The target is a RidA family protein from Kordiimonas.

Target sequence: MYKTLILALSLGVATTAYAGDKVVHHSSANPNAPYTPVVQHGNTLYLSGQLGYDENRKLPEGITAQTHNIMKRIKMLVDTHGSSMKHVVKCTAFLKDVAEWGDFNKVYTQYFEPGFRPARSAVGIGGVPAGARVEVECIAAFKE

Starting nanobody, numbered sequentially along the chain: EVQLVESGGGLVQAGGSLRLSCVASGITFNDFGAAWYRQPPGNERDWVATIRGDRKHEADSVKGRFTVSRDNAKNTLYLQMNSLEPEDTATYYCWDQAFWIWGQGTLVTVSS

Co-folded model of the target and the binder:
């Protein structure tokens, strides 16, 4: 008689407790925020779009300074959520004026090593919040 | 007002240890992400370690030497720094993701 088979059935309970928990919301402290800064689904991180605010919560003039701030904020999000800039797989750039695409690229490309630049769309749009020149959202692979 | 205040910096010899503290007021450290960053002289601020809930991770350059922790009862974030090297010399900052705020920093100088 296989008494060990009865004991094996009890092991299934612990593993099933985590099977349905695939989405993690890394929320902000603002309960009324209309978005979540970082959402993890399995091994993928979805980052909310970033605007180019500086450390004083001011939006500097021009796309160059704003893009530097955006890319630093994206780096902070991936570093603090178990990823890295090398694990960014997709970005989308929303430009208030598509004519600034070249100036945006001169900054944007500095934040990725050659050969590790993510897939990208970059498009001109009718408006960016706060009168910004650009917004960038990225998707990253979780490395841990 | 919402504020983060770092302390515990100072001068330490290479190979030594130091523990940094970051006390929050106006917010509560809890399940939100909190992190340590450092800014070496003349360089940009760079990530050191993060704690979120029970999960911790560290930058490769400090892995095995630095440990982040949190005491919710004291509303305090800690960075235990062991086996310090001169390259660890920097101003260390506490950062809170929920409010996207920084502390004022605390200077750590590691002498050879």
């Amino acid at each position: 008689m296989y008494k060990t088979l009865i004991l094996a059935l009890s092991l299934g309970v612990a593993t099933t407790a985590y099977a349905g928990d695939k989405v993690v919301h890394h929320s902000s402290a603002n309960p009324n925020a209309p978005y979540t800064p970082v959402v993890q689904h399995g091994n993928t991180l979805y980052l909310s779009g970033q605007l180019g605010y500086d450390e004083n919560r001011k939006l500097p003039e021009g796309i160059t300074a704003q893009t530097h701030n955006i890319m630093k904020r994206i780096k902070m999000l991936v570093d603090t959520h178990g990823s890295s800039m090398k694990h960014v797989v997709k970005c989308t750039a929303f430009l208030k004026d598509v004519a600034e695409w070249g100036d945006f690229n001169k900054v944007y490309t500095q934040y990725f090593e050659p050969g590790f630049r993510p897939a990208r769309s970059a498009v001109g749009i009718g408006g960016v919040p706060a009168g910004a020149r650009v917004e960038v959202e990225c998707i990253a692979a979780f490395k841990e | 007002e919402v504020q983060l205040v770092e302390s515990g910096g100072g001068l330490v010899q290479a190979g030594g240890s130091l523990r940094l503290s970051c006390v929050a007021s106006g917010i509560t450290f809890n399940d939100f992400g909190a992190a340590w960053y450092r800014q070496p002289p003349g360089n940009e601020r760079d990530w050191v370690a993060t704690i979120r809930g029970d999960r911790k991770h560290e930058a490769d350059s400090v892995k095995g030497r630095f440990t982040v922790s949190r005491d919710n009862a004291k509303n305090t974030l800690y960075l235990q720094m062991n086996s310090l090297e001169p390259e660890d010399t920097a101003t260390y900052y506490c950062w809170d993701q929920a409010f996207w705020i920084w502390g004022q920093g605390t200077l750590v100088t590691v002498s050879s």

All structures and binding effects described here, however plausible, are computed predictions and have not been measured.

The first design makes three edits: F to Y at position 32 in CDR1, and R to T at position 55 and H to R at position 57 in CDR2. By the model, it is less likely to bind than the starting nanobody, which remains the baseline. The binder's new R57 forms a salt bridge with target E144 and a hydrogen bond to the D79 backbone, but lies near the positive K143, which may offset these gains. Y32 shifts from target S28 and A29 to S27, and position 55 loses its faint contacts.

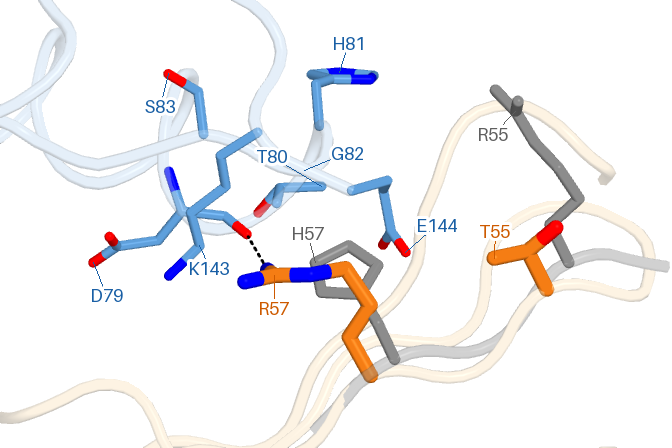
H to R at position 57 and R to T at position 55, with target D79, K143 and E144; old side chains are gray, new ones orange and target residues blue. Only one of the repeated predictions is pictured each time, with dashes for its possible hydrogen bonds; the text goes by what most predictions agree on, which may be fewer bonds.

Pairing F to L at position 32 with F to Y at position 99, in CDR3, leaves the predicted chance of binding about the same. L32 settles against target S27, while Y99 keeps the contact with A29 and adds a backbone hydrogen bond to target R57. Both positions seem to have some latitude, but neither edit is kept.

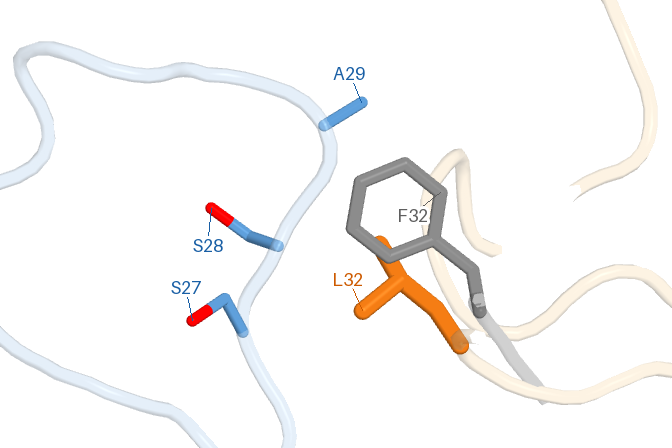
F to L at position 32, with target S27, S28 and A29.

With H to K at position 57 and W to E at position 100, the nanobody is far less likely to bind, by the model. No reliable complex emerges. In the baseline, W100 of CDR3 lies against R73, M76 and L77 on a target helix. Glutamate might seem a partner for the arginine, but it is a poor cover for methionine and leucine.

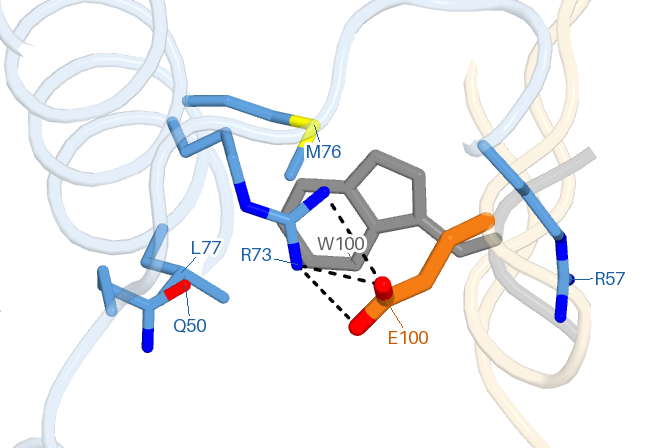
W to E at position 100, with target R73, M76 and L77.

The next design combines R to Y at position 52, in CDR2, with W to D at position 100. The model rates it much less likely to bind and cannot place it with confidence. It gives up the arginine that meets target H26 and H81, and again puts an acid where tryptophan covered the helix. That shared feature casts suspicion on position 100.

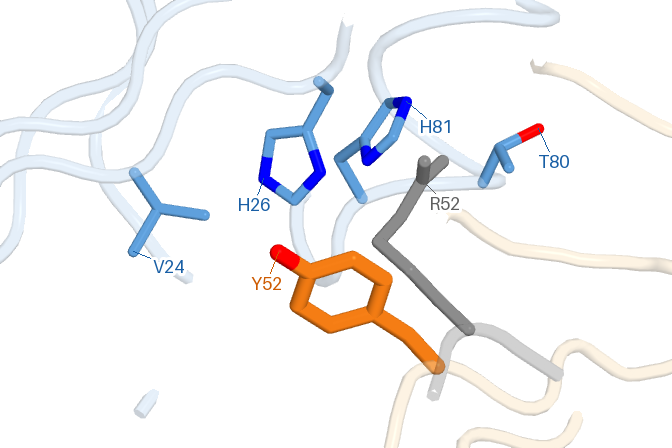
R to Y at position 52, with target V24, H26 and H81.

F to N at position 32, together with W to Y at position 95, also makes binding far less likely in the model. The docking is uncertain. The baseline's W95, in CDR3, rests on target M76 and T80, and a smaller, more polar ring may cover them less well, though the asparagine could also contribute.

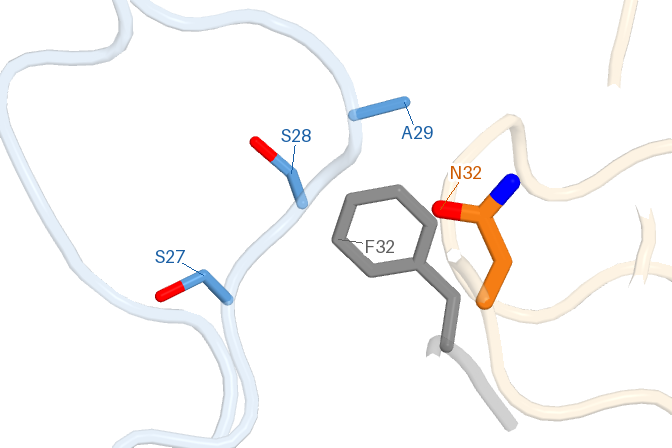
F to N at position 32, with target S27, S28 and A29.

Another design carries F to L at position 32, F to W at position 99 and I to Y at position 101. Its predicted likelihood of binding drops sharply, and it has no dependable placement. L32 was tolerated earlier, which points toward the two bulkier CDR3 residues or the combination. I101 only grazes target R57, so the old contacts explain little.

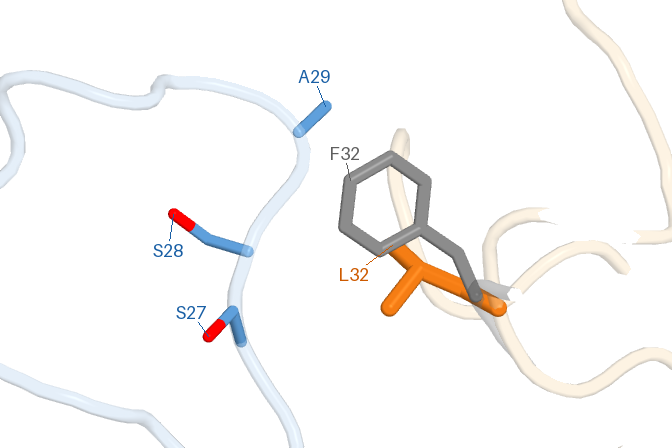
F to L at position 32, with target S27, S28 and A29.

Three edits follow: F to Q at position 32, Q to N at position 97 and W to Y at position 100. By the model, this design is far less likely to bind, and its position on the target is unresolved. Shortening Q97 in CDR3 could break its hydrogen bond to target H81, while tyrosine offers the helix less surface than W100. The effects cannot be separated.

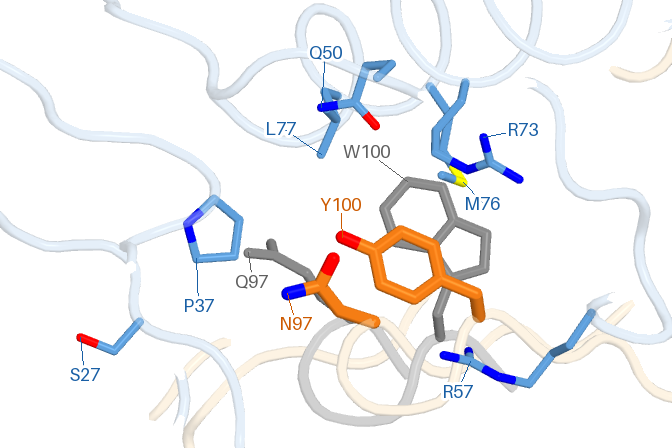
W to Y at position 100 and Q to N at position 97, with target P37, R73, M76 and L77.

After F to M at position 99 and I to V at position 101, the design is about as likely to bind as the baseline, by the model, and is set aside. M99 touches target A29 and makes the backbone hydrogen bond to target R57, while V101 has no lasting contact. An aromatic ring appears optional at position 99.

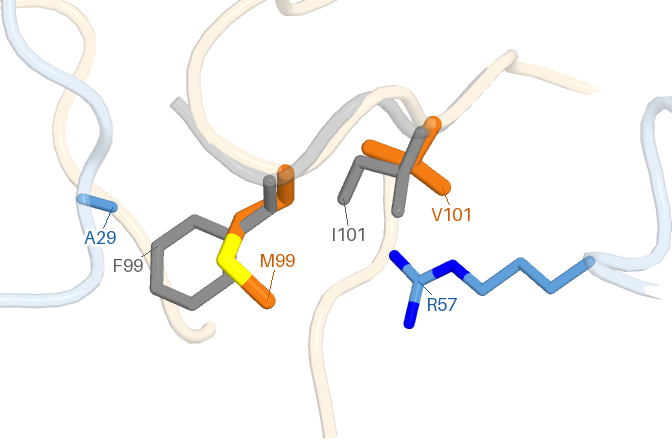
F to M at position 99 and I to V at position 101, with target A29 and R57.

R to S at position 52, A to V at position 98 and F to L at position 99 give a design the model finds less likely to bind. S52 hydrogen-bonds to target H26 but loses the arginine's packing and its bond to H81. In CDR3, V98 and L99 no longer sit firmly on target A29. Extra packing by Q97 on target L77 and H81 apparently does not compensate.

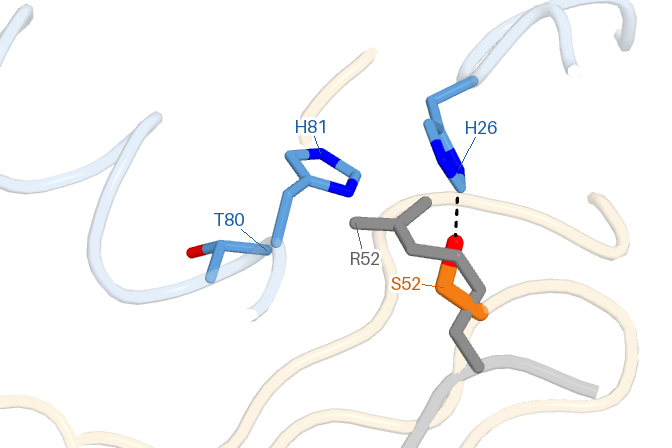
R to S at position 52, with target H26, T80 and H81.

R to Y at position 52, now with F to W at position 99, makes the nanobody more likely to bind, by the model. Y52 lies against H26 on a target strand, a natural pairing of rings, and W99 keeps A29 while its backbone bonds to target R57. F32 leaves target S28 and A29, but the binder's Y37 gains hydrogen bonds to T80 and the M76 backbone, and its T50 to the T80 backbone. The gain may owe something to this reseating on the helix. Both edits enter the baseline.

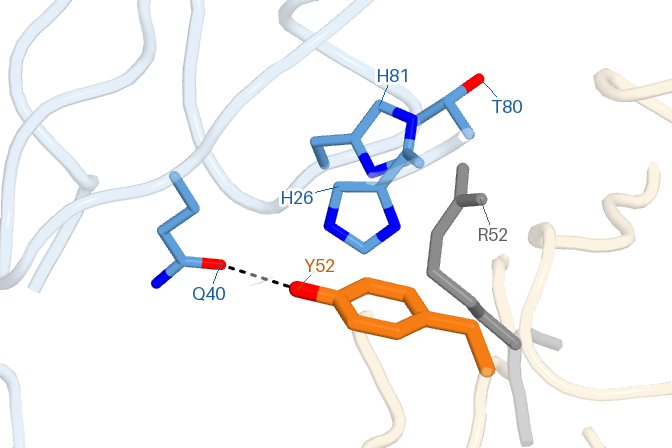
R to Y at position 52, with target H26, Q40 and H81.

Against this baseline come D to S at position 31, W to L at position 95 and W to L at position 100. The model judges binding far less likely and finds no convincing arrangement. D31 in CDR1 scarcely reaches target H26, so the tryptophans are the likelier cause. Leucine is hydrophobic too, which suggests that the helix also needs their breadth.

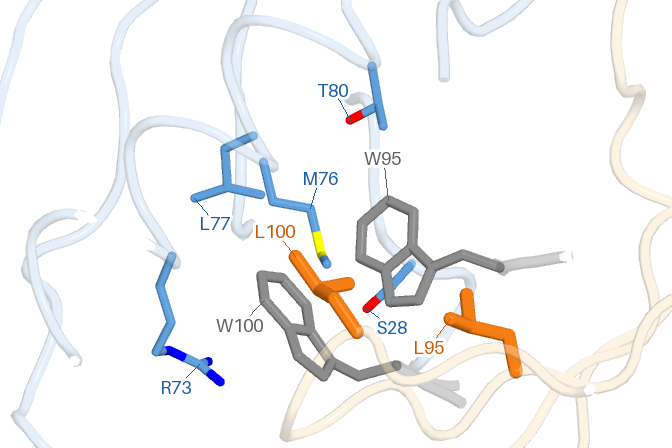
W to L at positions 95 and 100, with target M76, L77 and T80.

A design with F to Y at position 32, R to I at position 55 and H to R at position 57 is much less likely to bind, by the model. I55 loses the hydrogen bond that R55 makes to target Q40 in this baseline, and W99 loses its backbone bond to target R57. The binder's R57 touches G82 without forming a salt bridge, and Y32 moves onto target S28 and A29. The lost bonds may account for part of the drop.

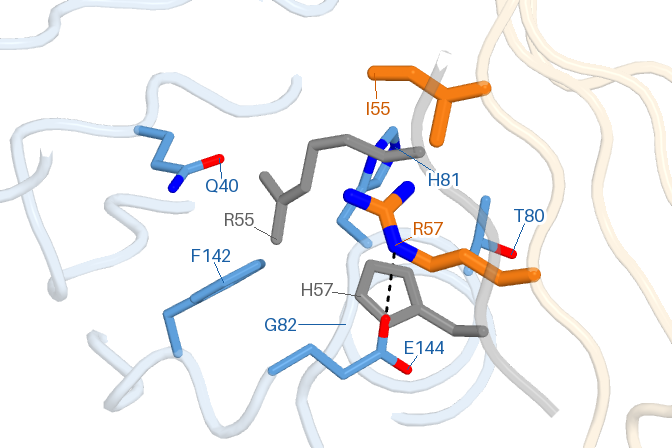
H to R at position 57 and R to I at position 55, with target Q40, G82 and E144.

With F to G at position 32, Y to N at position 52 and W to F at position 95, the modelled chance of binding falls steeply. No trustworthy complex forms. Each edit removes or shrinks a ring, against target S27, H26, and M76 and T80 respectively, so lost packing is a reasonable reading.

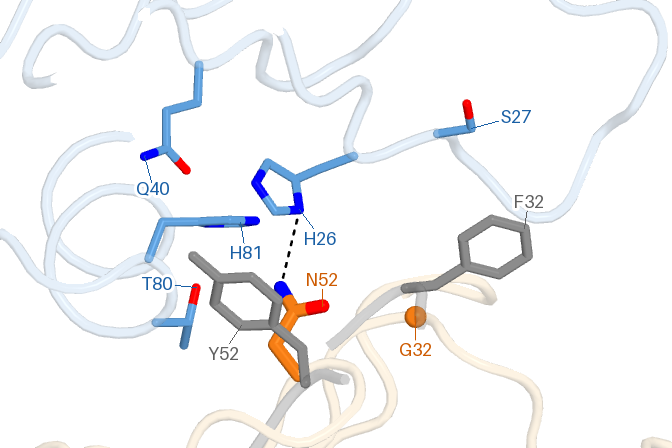
Y to N at position 52 and F to G at position 32, with target H26, S27 and H81.

G to L at position 33, H to Y at position 57 and W to Y at position 99 produce a design that is far more likely to bind, by the model. L33 in CDR1 reaches target T80 and H81, where glycine made no stable contact. Y57 extends from G82 alone to target H81, F142 and E144 as well, and Y99 preserves the contacts of W99. The binder's Y37 trades its hydrogen bonds for packing on T80, and F32 leaves S27. Fuller nonpolar coverage around the helix end probably explains the gain, though no edit is isolated. All three are carried forward.

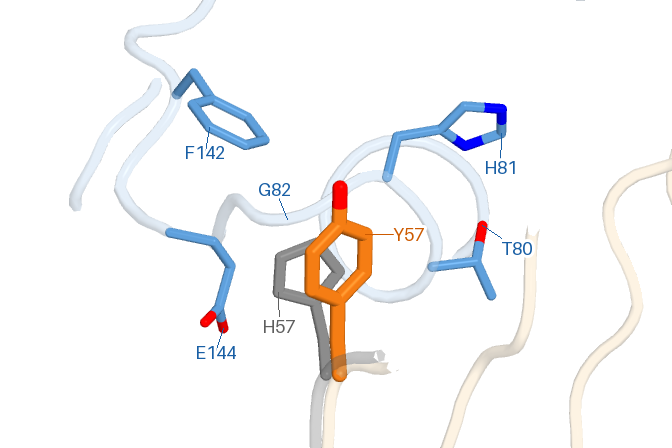
H to Y at position 57, with target H81, G82, F142 and E144.

The following design has Y to S at position 57, W to F at position 95 and Q to F at position 97. Binding becomes far less likely in the model, with no credible docking. Serine cannot span the loop surface under Y57, F95 offers the helix a smaller ring, and F97 cannot reproduce the glutamine's hydrogen bonds to target H81 and the S27 backbone.

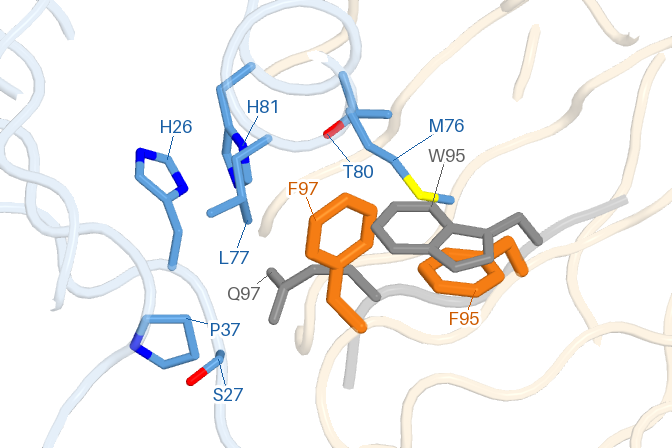
Q to F at position 97 and W to F at position 95, with target M76, L77, T80 and H81.

Y to R at position 52 with Q to F at position 97 is, by the model, neither more nor less likely to bind to any clear degree, and the baseline stands. R52 loses target V24 but packs and hydrogen-bonds with H26. F97 nestles among target H26, P37, V38, L77 and H81, so packing can apparently stand in for the glutamine's bonds. This shifts suspicion for the preceding result toward positions 57 and 95.

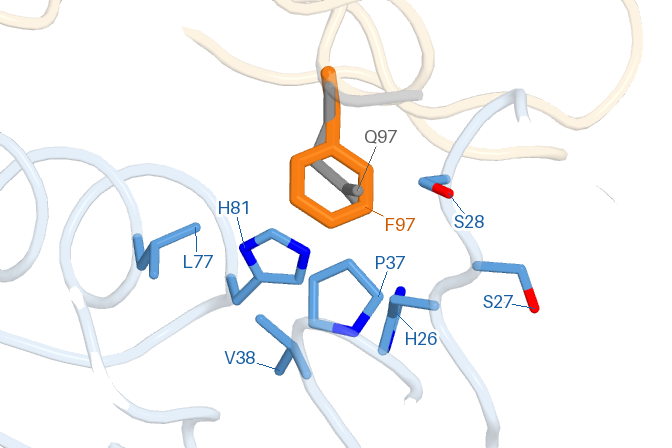
Q to F at position 97, with target H26, P37, V38, L77 and H81.

When Y to R at position 52 is joined instead by A to G at position 98, the model finds the design far less likely to bind. R52 still engages target H26 and adds a bond to the H25 backbone. G98 keeps its backbone bond with target A29 but loses the packing on S28 and A29, while Y57 no longer packs on E144, nor Q97 on H81. The missing methyl group and glycine's flexibility are plausible causes, although F97 may have masked a cost of R52 before.

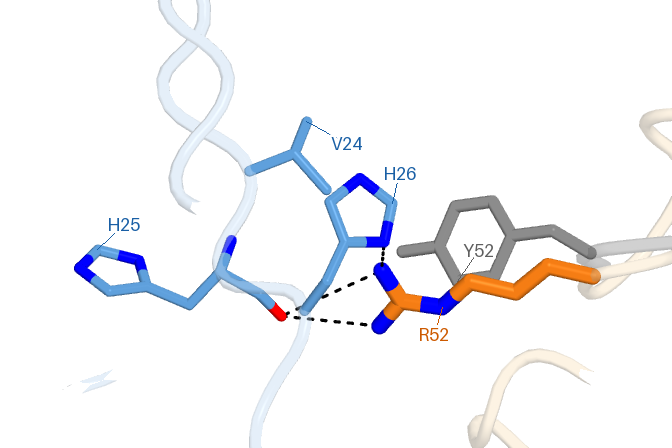
Y to R at position 52, with target V24, H25 and H26.

The best design overall is the baseline carrying L33, Y52, Y57 and Y99. It has a confidently predicted interface and is far more likely to bind than the starting nanobody, by the model.

Final sequence: EVQLVESGGGLVQAGGSLRLSCVASGITFNDFLAAWYRQPPGNERDWVATIYGDRKYEADSVKGRFTVSRDNAKNTLYLQMNSLEPEDTATYYCWDQAYWIWGQGTLVTVSS

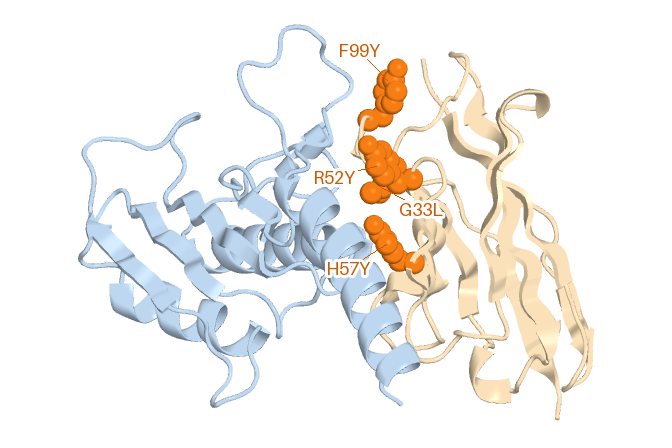
The final complex, with the target pale blue, the binder pale orange and the side chains that differ from the start as orange spheres.

The predictions favor broad, largely aromatic coverage of the target helix from R73 to T80. The binder's W95 and W100 appear central: every design replacing either fares far worse, although always alongside other edits. Framework residues Y37, W47 and W102 complete this surface, T50 bonds to the target's T80 backbone, and R45 forms a salt bridge with target E55.

Around that core, the model favors leucine at position 33 against target T80 and H81, tyrosine at 57 across H81, G82, F142 and E144, and a large side chain at 52, preferably tyrosine, against H26. Position 97 can meet H81 with glutamine's hydrogen bonding or, alongside R52, with phenylalanine's packing. Alanine at 98 suits the target's S28 and A29, while position 99 accepts several large uncharged residues. The edits to avoid, on these predictions, are smaller or acidic replacements for the two tryptophans, positive or small side chains at 57, small polar ones at 52, and glycine or valine at 98.